Biochemist: Which surface does this nanobody cover? Its target is a PIN domain-containing protein from Treponema, possibly just one domain of it.

Target: MNGNILDTNIIIHILKGDSIVAGEAKKAGLIYIPVIVLGELMFGAEKSNLKQSNKEKYLRFCLSYPLLDVTRDVAQKYGKLKNILQTNGDILPENDIWISAIAITNEMTIITKDKHFERIPDLRIIKL

Starting nanobody: EVQLVESGGGLVQAGGSLRLSCVASGITIEESQMAWYRQPPGNERDWVATIHGDQTGYADSVKGRFTVSRDNAKNTLYLQMNSLEPEDTATYYCWDSEAFIWGQGTLVTVSS

Backbone model:
């Protein structure tokens, strides 16, 4: 086990001052950020009334932690996961499948509030 | 006031070693995730190594050559850099997740 990743919702909670979520993330150990999660935050900033301010805030937070990229191995894992989920009739947002592929490939735990991740085989989860 | 102060940079020949220090004041670093980043001349700041408790992580480019460690009694973060290469030339920065701050940096120059 090489660390923990934060999903987008967890980062939003931390940045809004949720001390319980921040404390639980700190207790888990090393934090990494998937590049897909940064992409979701950048999209959120583009939609907002305070585009530049939100971009700066999200970049400052995310670039202070190691970023995890979509690699060839991650892409291979994604393909396998998507097929398993489709065969089982489990429907998840595409980004959650990519984030899970990053986590599994890097042997990391996802910290999340989202029950969707429980459907993904071999995924380690800290559910807040 | 919270401060991080890096030191230990300098000029070194390729193949050499340096140890960087980051002394924290105004905070206790024992429970925080801390990291080393570096900014090569004319480039963006890149992650180098991170530590939280007993867990460590390294960028692929430094794995096996650099070691991050912490002395909680001295409230100090270290980066041991061995087998230095010219590509390691950069200003090295210390970062702390609890204070969410950067130090001022220490310059490492690796010559051929």
């Amino acid at each position: 086990m090489n660390g923990n990743i934060l999903d987008t919702n967890i980062i939003i909670h931390i940045l809004k001052g949720d001390s319980i979520v921040a404390g639980e993330a700190k207790k888990a150990g090393l934090i990494y950020i998937p590049v897909i999660v940064l992409g979701e935050l950048m999209f959120g900033a583009e939609k907002s009334n305070l585009k530049q301010s939100n971009k700066e805030k999200y970049l400052r937070f995310c670039l202070s932690y190691p970023l995890l990229d979509v690699t060839r191995d991650v892409a291979q894992k994604y393909g396998k996961l998507k097929n398993i989920l489709q065969t089982n009739g489990d429907i998840l947002p595409e980004n959650d499948i990519w984030i899970s592929a990053i986590a599994i490939t890097n042997e990391m735990t996802i910290i999340t509030k989202d029950k969707h991740f429980e459907r993904i085989p071999d995924l380690r989860i800290i559910k807040l | 006031e919270v401060q991080l102060v890096e030191s230990g940079g300098g000029l070194v020949q390729a193949g050499g070693s340096l140890r960087l220090s980051c002394v924290a004041s105004g905070i206790t670093i024992e429970e925080s995730q801390m990291a080393w980043y570096r900014q090569p001349p004319g480039n963006e700041r890149d992650w180098v190594a991170t530590i939280h408790g007993d867990q460590t992580g390294y960028a692929d480019s430094v794995k096996g050559r650099f070691t991050v460690s912490r002395d909680n009694a001295k409230n100090t973060l270290y980066l041991q850099m061995n087998s230095l290469e010219p590509e390691d030339t950069a200003t090295y920065y210390c970062w702390d997740s609890e204070a969410f701050i950067w130090g001022q940096g220490t310059l490492v120059t690796v010559s051929s």

Structural biologist: Mainly two stretches, Lys26 to Tyr32 and Arg60 to Pro66, each running from a helix into a loop. Numbering is sequential along each chain, with no antibody scheme. All structures and binding outcomes here are computed, and none is measured. Each step is compared with the template, meaning the best design so far.

Biochemist: The first substitution is Phe100 to Ile, in the binder's CDR3. The phenylalanine lies against the target's Arg60 and Phe61. Does the change hurt or help?

Structural biologist: Neither, by prediction, so the template stays. Isoleucine keeps the contact with Arg60 and loses Phe61, which suggests an aromatic ring is dispensable here.

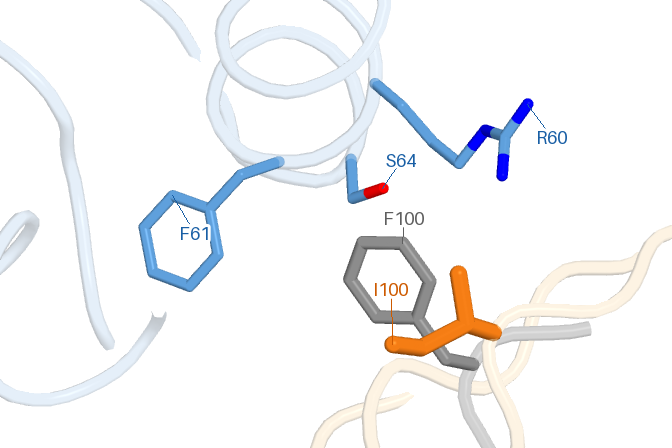
Phe100 to Ile near Arg60, Phe61 and Ser64, with the old side chain gray, the new one orange and target residues blue. Dashes in these pictures mark polar contacts in a single prediction; some don't hold up in repeat predictions, and the text doesn't count them.

Biochemist: Is Phe100 to Met, replacing that same ring, tolerated without loss of affinity?

Structural biologist: Yes, and predicted affinity even improves greatly, so this becomes the template. Met100 rests on the target's Arg60 and hydrogen-bonds to it through its own backbone. The binder's Tyr37, Trp95 and Trp102 all gain contact with the target's Leu63, though two backbone hydrogen bonds elsewhere go. A flexible, unbranched side chain may let this face settle closer.

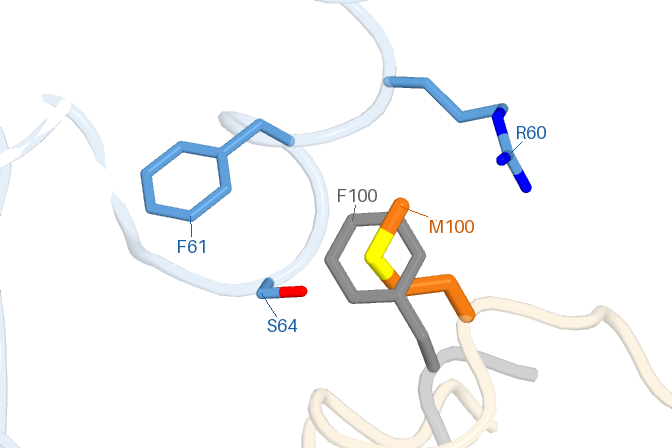
Phe100 to Met, with the target's Arg60, Phe61 and Ser64.

Biochemist: Next come His52 to Lys and Gln55 to Glu in CDR2, with Ser97 to Asp in CDR3. On the target, His52 bonds to the Lys26 backbone and touches Gly29 and Leu30. Gln55 touches Asn2 and Leu30, bonding to the latter's backbone, and Ser97 grazes Ser64 and Tyr65. What is the expected outcome?

Structural biologist: Probably improved binding, and all three carry forward. Lys52 hydrogen-bonds to the backbone of the target's Ala25, Lys26, Ala28 and Gly29. Glu55 keeps the Leu30 contacts, while Asp97 meets Tyr65 and bonds to it. Lysine's positive tip plausibly suits the free carbonyls at a helix end, but no single substitution can take the credit.

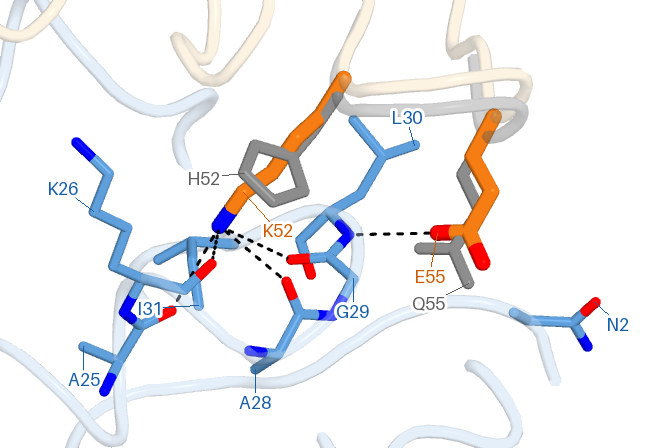
His52 to Lys and Gln55 to Glu, with the target's Asn2 and residues from Ala25 to Ile31.

Biochemist: Does Lys52 to Phe, at the center of those four backbone bonds, reduce the binder's hold?

Structural biologist: Yes, the predicted hold is reduced. The ring lies against the target's Lys26, Gly29 and Leu30 but cannot donate hydrogen bonds. The binder's Glu31 also trades its salt bridge with Lys26 for a backbone bond. Nonpolar contact seems a poor replacement for a donor here.

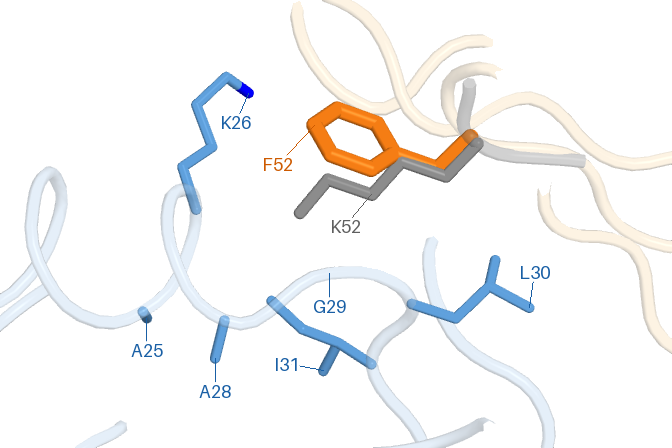
Lys52 to Phe, with the target's Ala25, Lys26 and Ala28 to Ile31.

Biochemist: The binder's Ile51, in CDR2, only brushes the target's Leu30. Is Ile51 to Asp bad news?

Structural biologist: Yes, for predicted binding it is. Aspartate brushes Leu30 too, but the binder's Lys52 loses its bond to Ala25, and Glu31 loses its contacts with Lys26. This position usually faces a nanobody's core, so a charge might unsettle the loop.

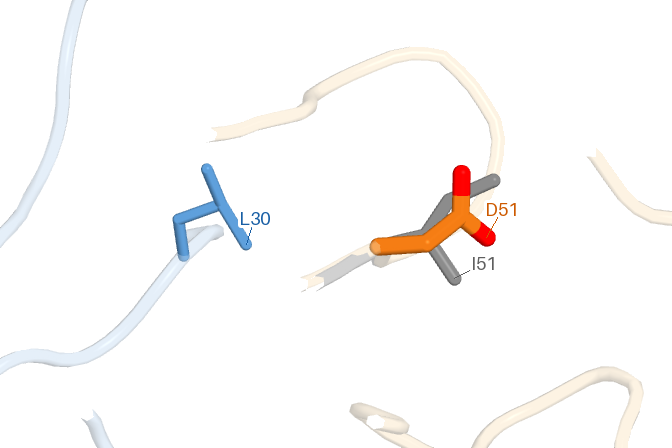
Ile51 to Asp, beside the target's Leu30.

Biochemist: Now Gln33 to Arg, Ile51 to Gln and Asp97 to Asn together. Gln33, in CDR1, sits against the target's Leu30, Ile31 and Tyr65 and bonds to the Ile31 backbone. Ile51 skims Leu30, and Asp97 bonds to Tyr65. True or false: this variant binds less tightly than the template?

Structural biologist: True, and the predicted drop is large. Arg33 gives up Leu30 and the Ile31 bond, reaching instead for the backbone of the target's Ala25, Ala28 and Gly29. Gln51 and Asn97 keep their predecessors' contacts. Arginine may compete with the binder's Lys52 for those carbonyls, or a polar residue 51 may disturb the loop. This step cannot separate them.

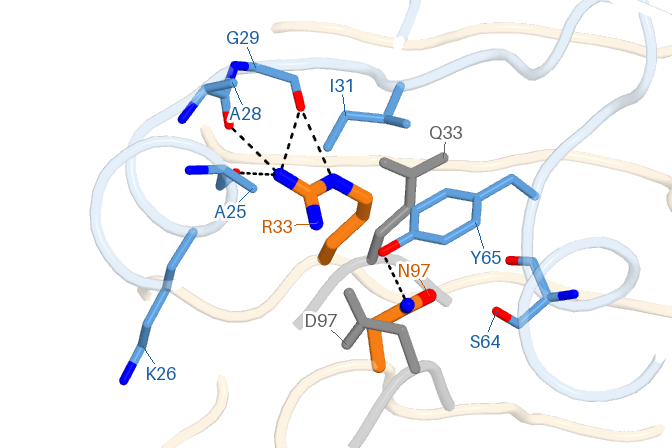
Gln33 to Arg and Asp97 to Asn, with target residues including Ala25, Ala28, Gly29, Ile31 and Tyr65.

Biochemist: Take Gln33 to Trp alone, in that spot among the target's Leu30, Ile31 and Tyr65. Does it hurt or help?

Structural biologist: It hurts predicted binding badly. No reliable bound arrangement emerges, so there are no new contacts to describe. The indole is presumably too bulky for the space glutamine fills.

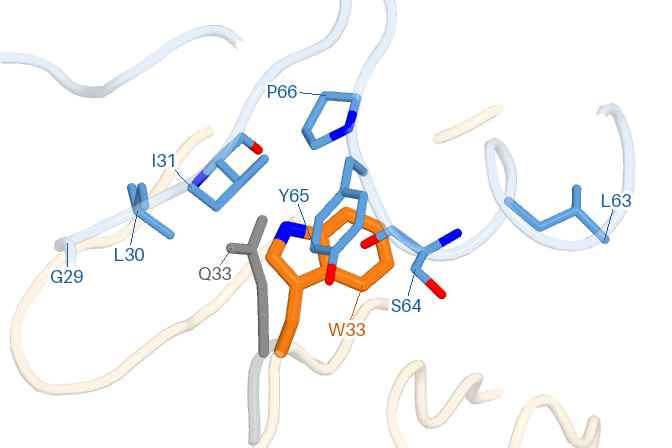
Gln33 to Trp, laid onto the template's pose, with the target's Gly29 to Ile31 and Leu63 to Pro66.

Biochemist: Gly57, in the binder's CDR2, makes only glancing contact with the target's Leu30 and Tyr32. Is Gly57 to Asn tolerated?

Structural biologist: No, predicted affinity is lost. Asparagine adds a hydrogen bond to Tyr32, but the binder's Glu31 loses its contacts with Lys26. The site may have little room for a side chain, even one that finds a partner.

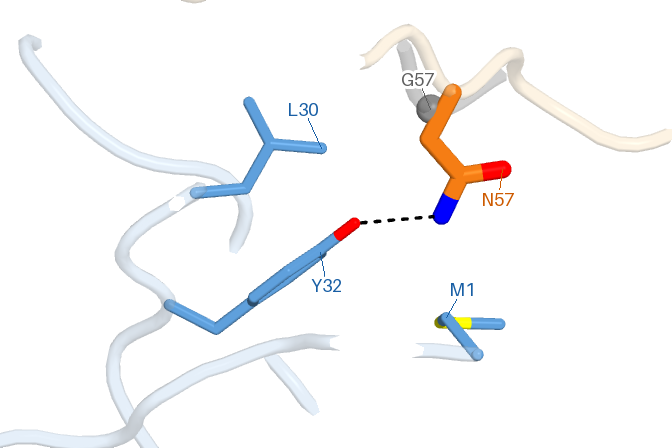
Gly57 to Asn, with the target's Met1, Leu30 and Tyr32.

Biochemist: What is expected of Met100 to Ile, where methionine rests on the target's Arg60 and makes a backbone bond to it?

Structural biologist: Probably diminished binding. Isoleucine keeps both interactions, so its contacts don't explain the loss. The result does agree with the earlier steps, where methionine beats phenylalanine and isoleucine only matches it.

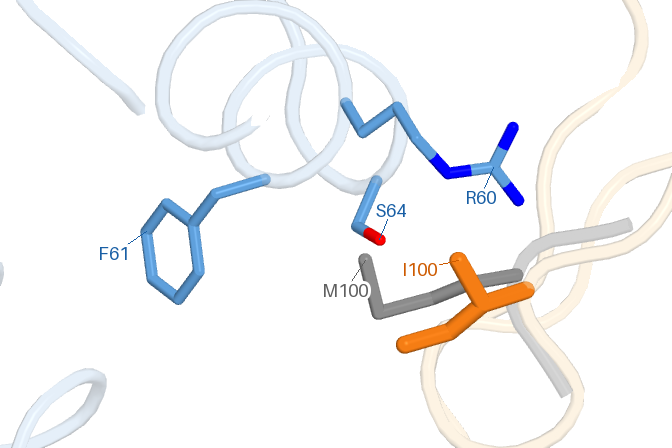
Met100 to Ile, with the target's Arg60, Phe61 and Ser64.

Biochemist: The binder's Trp95, in CDR3, covers the target's Arg60, Leu63 and Ser64 and hydrogen-bonds to Ser64. Does Trp95 to Leu loosen the hold?

Structural biologist: Yes, the modelled hold is much weaker. Leucine reaches only Ser64 and makes no hydrogen bond, and the binder's Tyr37 slips off Leu63. Small gains elsewhere don't compensate. The helix end seems to need the indole's broad face, its donor nitrogen, or both.

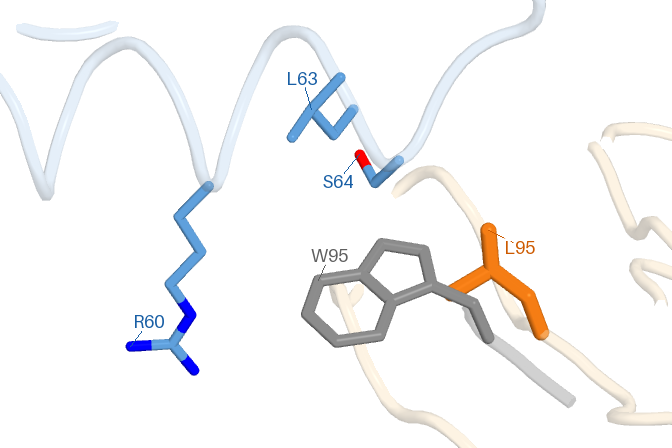
Trp95 to Leu, with the target's Arg60, Leu63 and Ser64.

Biochemist: Back to the glycine that skims the target's Leu30 and Tyr32. Is Gly57 to Arg bad news?

Structural biologist: Yes, very bad news in the prediction. Arginine lies against Tyr32 and bonds to it, while the binder's Thr50 loses contact with Leu30. Both replacements gain a bond and fare worse, the larger one more so, which suggests crowding.

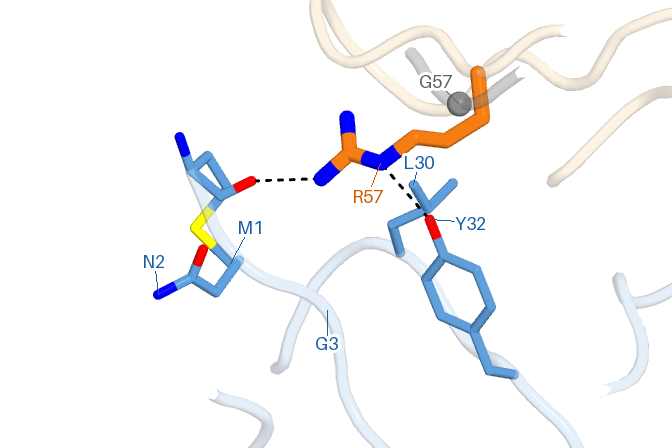
Gly57 to Arg, with the target's Met1 to Gly3, Leu30 and Tyr32.

Biochemist: Ala35, in the binder's CDR1, has no consistent contact with the target. True or false: the Ala35 to Val variant binds less tightly than the template?

Structural biologist: False. It is predicted to bind more tightly and becomes the template. Valine lightly touches the target's Leu63 through Pro66, and the binder's Trp47 gains a bond to the Leu67 backbone. Two added methyl groups may fill a small gap. The binder's Glu31 loses its salt bridge to Lys26 and Asp97 its bond to Tyr65, so neither looks essential.

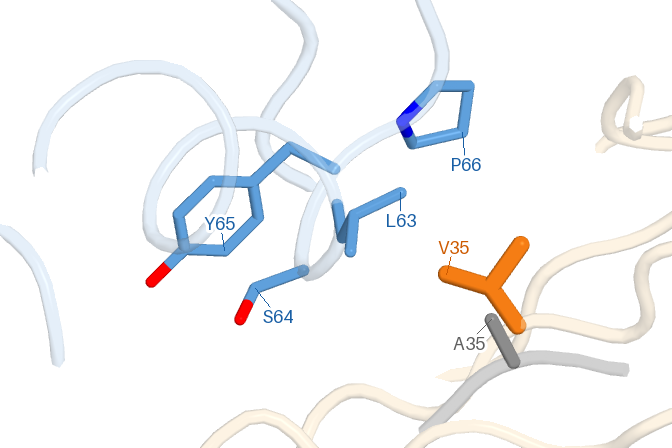
Ala35 to Val, with the target's Leu63, Ser64, Tyr65 and Pro66.

Biochemist: The binder's Glu98, in CDR3, forms its own salt bridge with the target's Lys26. Does Glu98 to Phe hurt or help?

Structural biologist: Neither, as computed, and Glu98 stays. The ring scarcely reaches Lys26. Exposed salt bridges often contribute little, because water competes for both charges, and that may apply here.

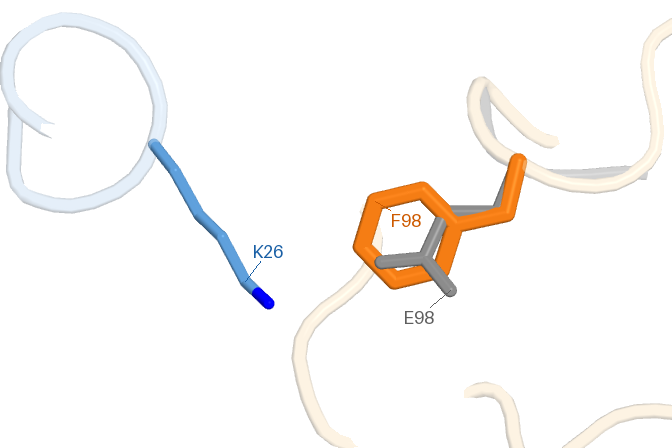
Glu98 to Phe, beside the target's Lys26.

Biochemist: The binder's Glu55 leans on the target's Leu30 and bonds to its backbone. Is Glu55 to Lys tolerated?

Structural biologist: Yes, with predicted affinity about unchanged, so the template stands. Lysine loses the bond but still leans on Leu30. Neither the bond nor the sign of the charge appears to matter much.

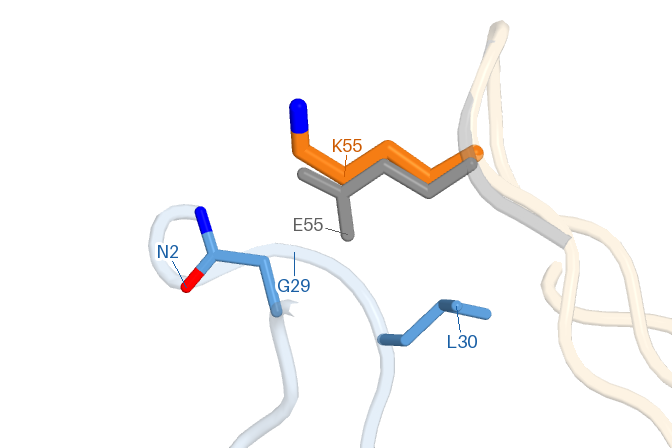
Glu55 to Lys, with the target's Asn2, Gly29 and Leu30.

Biochemist: What is the expected outcome of Gln33 to His? The glutamine still touches the target's Leu30, Ile31 and Tyr65, with its bond to the Ile31 backbone.

Structural biologist: Probably much diminished binding. Histidine finds no lasting contact, the binder shifts on the target, and its Lys52 loses the bonds to Ala25 and Gly29. Even a small polar ring fares poorly, so glutamine's reach and slim amide seem to matter.

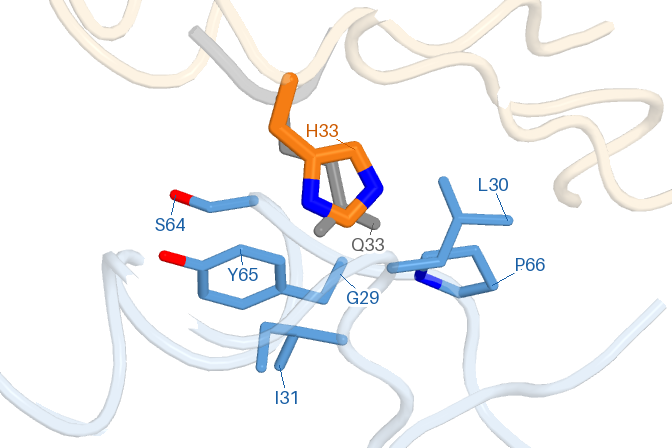
Gln33 to His, with the target's Gly29 to Ile31 and Ser64 to Pro66.

Biochemist: Does Ile51 to Val, at that faint contact with the target's Leu30, reduce the hold?

Structural biologist: No, the predicted hold is essentially unaffected, and Ile51 stays. Valine makes the same faint contact. Set beside the aspartate result, this suggests a hydrophobic residue is needed to support the loop.

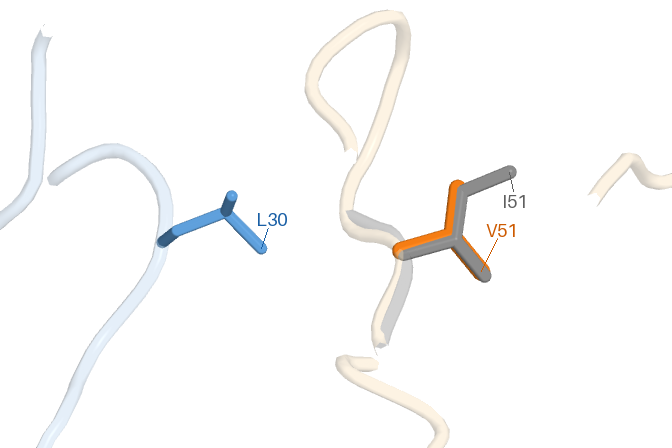
Ile51 to Val, beside the target's Leu30.

Biochemist: Consider Val35 to Leu, Thr50 to Ser and Asp97 to Ser. Val35 lightly touches the target's Leu63 through Pro66, Thr50 in CDR2 sits against Leu30 and Pro66, and Asp97 against Tyr65. Is this bad news?

Structural biologist: Yes, predicted binding weakens. Leu35 presses on Ser64 and Pro66, but both serines make only marginal contact, and the binder's Trp47 loses its bond to Leu67. Leucine could overfill the gap, or the serines could leave too little packing. The cause isn't isolated.

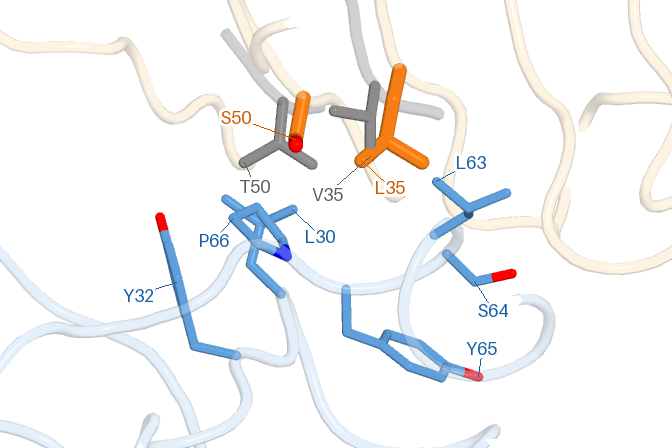
Val35 to Leu and Thr50 to Ser, with the target's Leu30, Tyr32 and Leu63 to Pro66.

Biochemist: Then Lys52 to Arg, Glu55 to Val and Asp97 to Leu. Lys52 has its four bonds to the target's backbone, Glu55 bonds to the Leu30 backbone, and Asp97 touches Tyr65. True or false: this variant binds less tightly?

Structural biologist: True, according to the prediction. Arg52 keeps only the bonds to the target's Lys26 and Gly29. Val55 touches Asn2 and Leu30 without bonding, and Leu97 lies on Ser64 and Tyr65. Arginine's flat tip may fit the carbonyl cluster less well, though either accompanying substitution could be responsible.

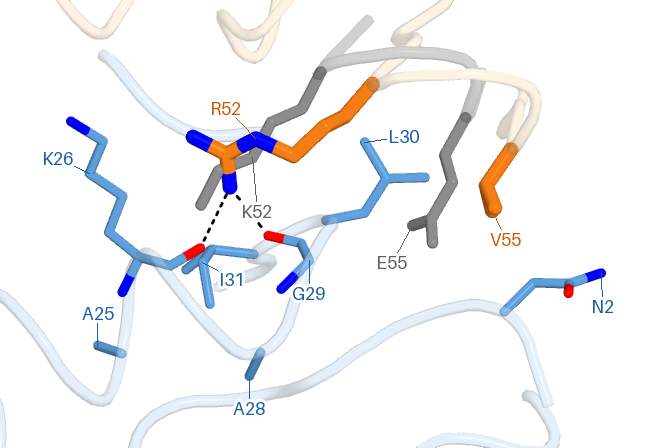
Lys52 to Arg and Glu55 to Val, with the target's Asn2 and residues from Ala25 to Ile31.

Biochemist: Which design is best overall?

Structural biologist: The template carrying Ala35 to Val, His52 to Lys, Gln55 to Glu, Ser97 to Asp and Phe100 to Met. It is predicted to bind far better than the starting nanobody, and its interface is modelled with confidence.

Final nanobody: EVQLVESGGGLVQAGGSLRLSCVASGITIEESQMVWYRQPPGNERDWVATIKGDETGYADSVKGRFTVSRDNAKNTLYLQMNSLEPEDTATYYCWDDEAMIWGQGTLVTVSS

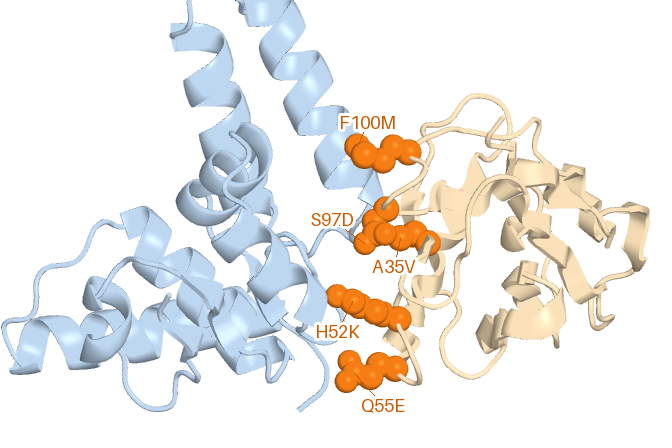
The final complex, with the target pale blue, the binder pale orange and side chains that differ from the start as orange spheres.

Biochemist: So what does this target want from a binder?

Structural biologist: Along the target's Ala25 to Ile31, the predictions favor slender hydrogen-bond donors that reach the backbone: the binder's Gln33 at Ile31, and Lys52 at the helix end. Around the target's Arg60 to Pro66, they favor well-fitted packing, from a broad Trp95, a flexible Met100 and a compact Val35. The binder's framework residues Tyr37, Trp47 and Trp102 complete that face, though none is varied.

The predictions also favor glycine at binder position 57 and a hydrophobic residue at 51, while 55 and 98 look permissive. They argue against rings at 33, phenylalanine at 52, a smaller side chain at 95 and a negative charge at 51. An added hydrogen bond, like those from position 57, need not improve predicted binding if its side chain fits poorly.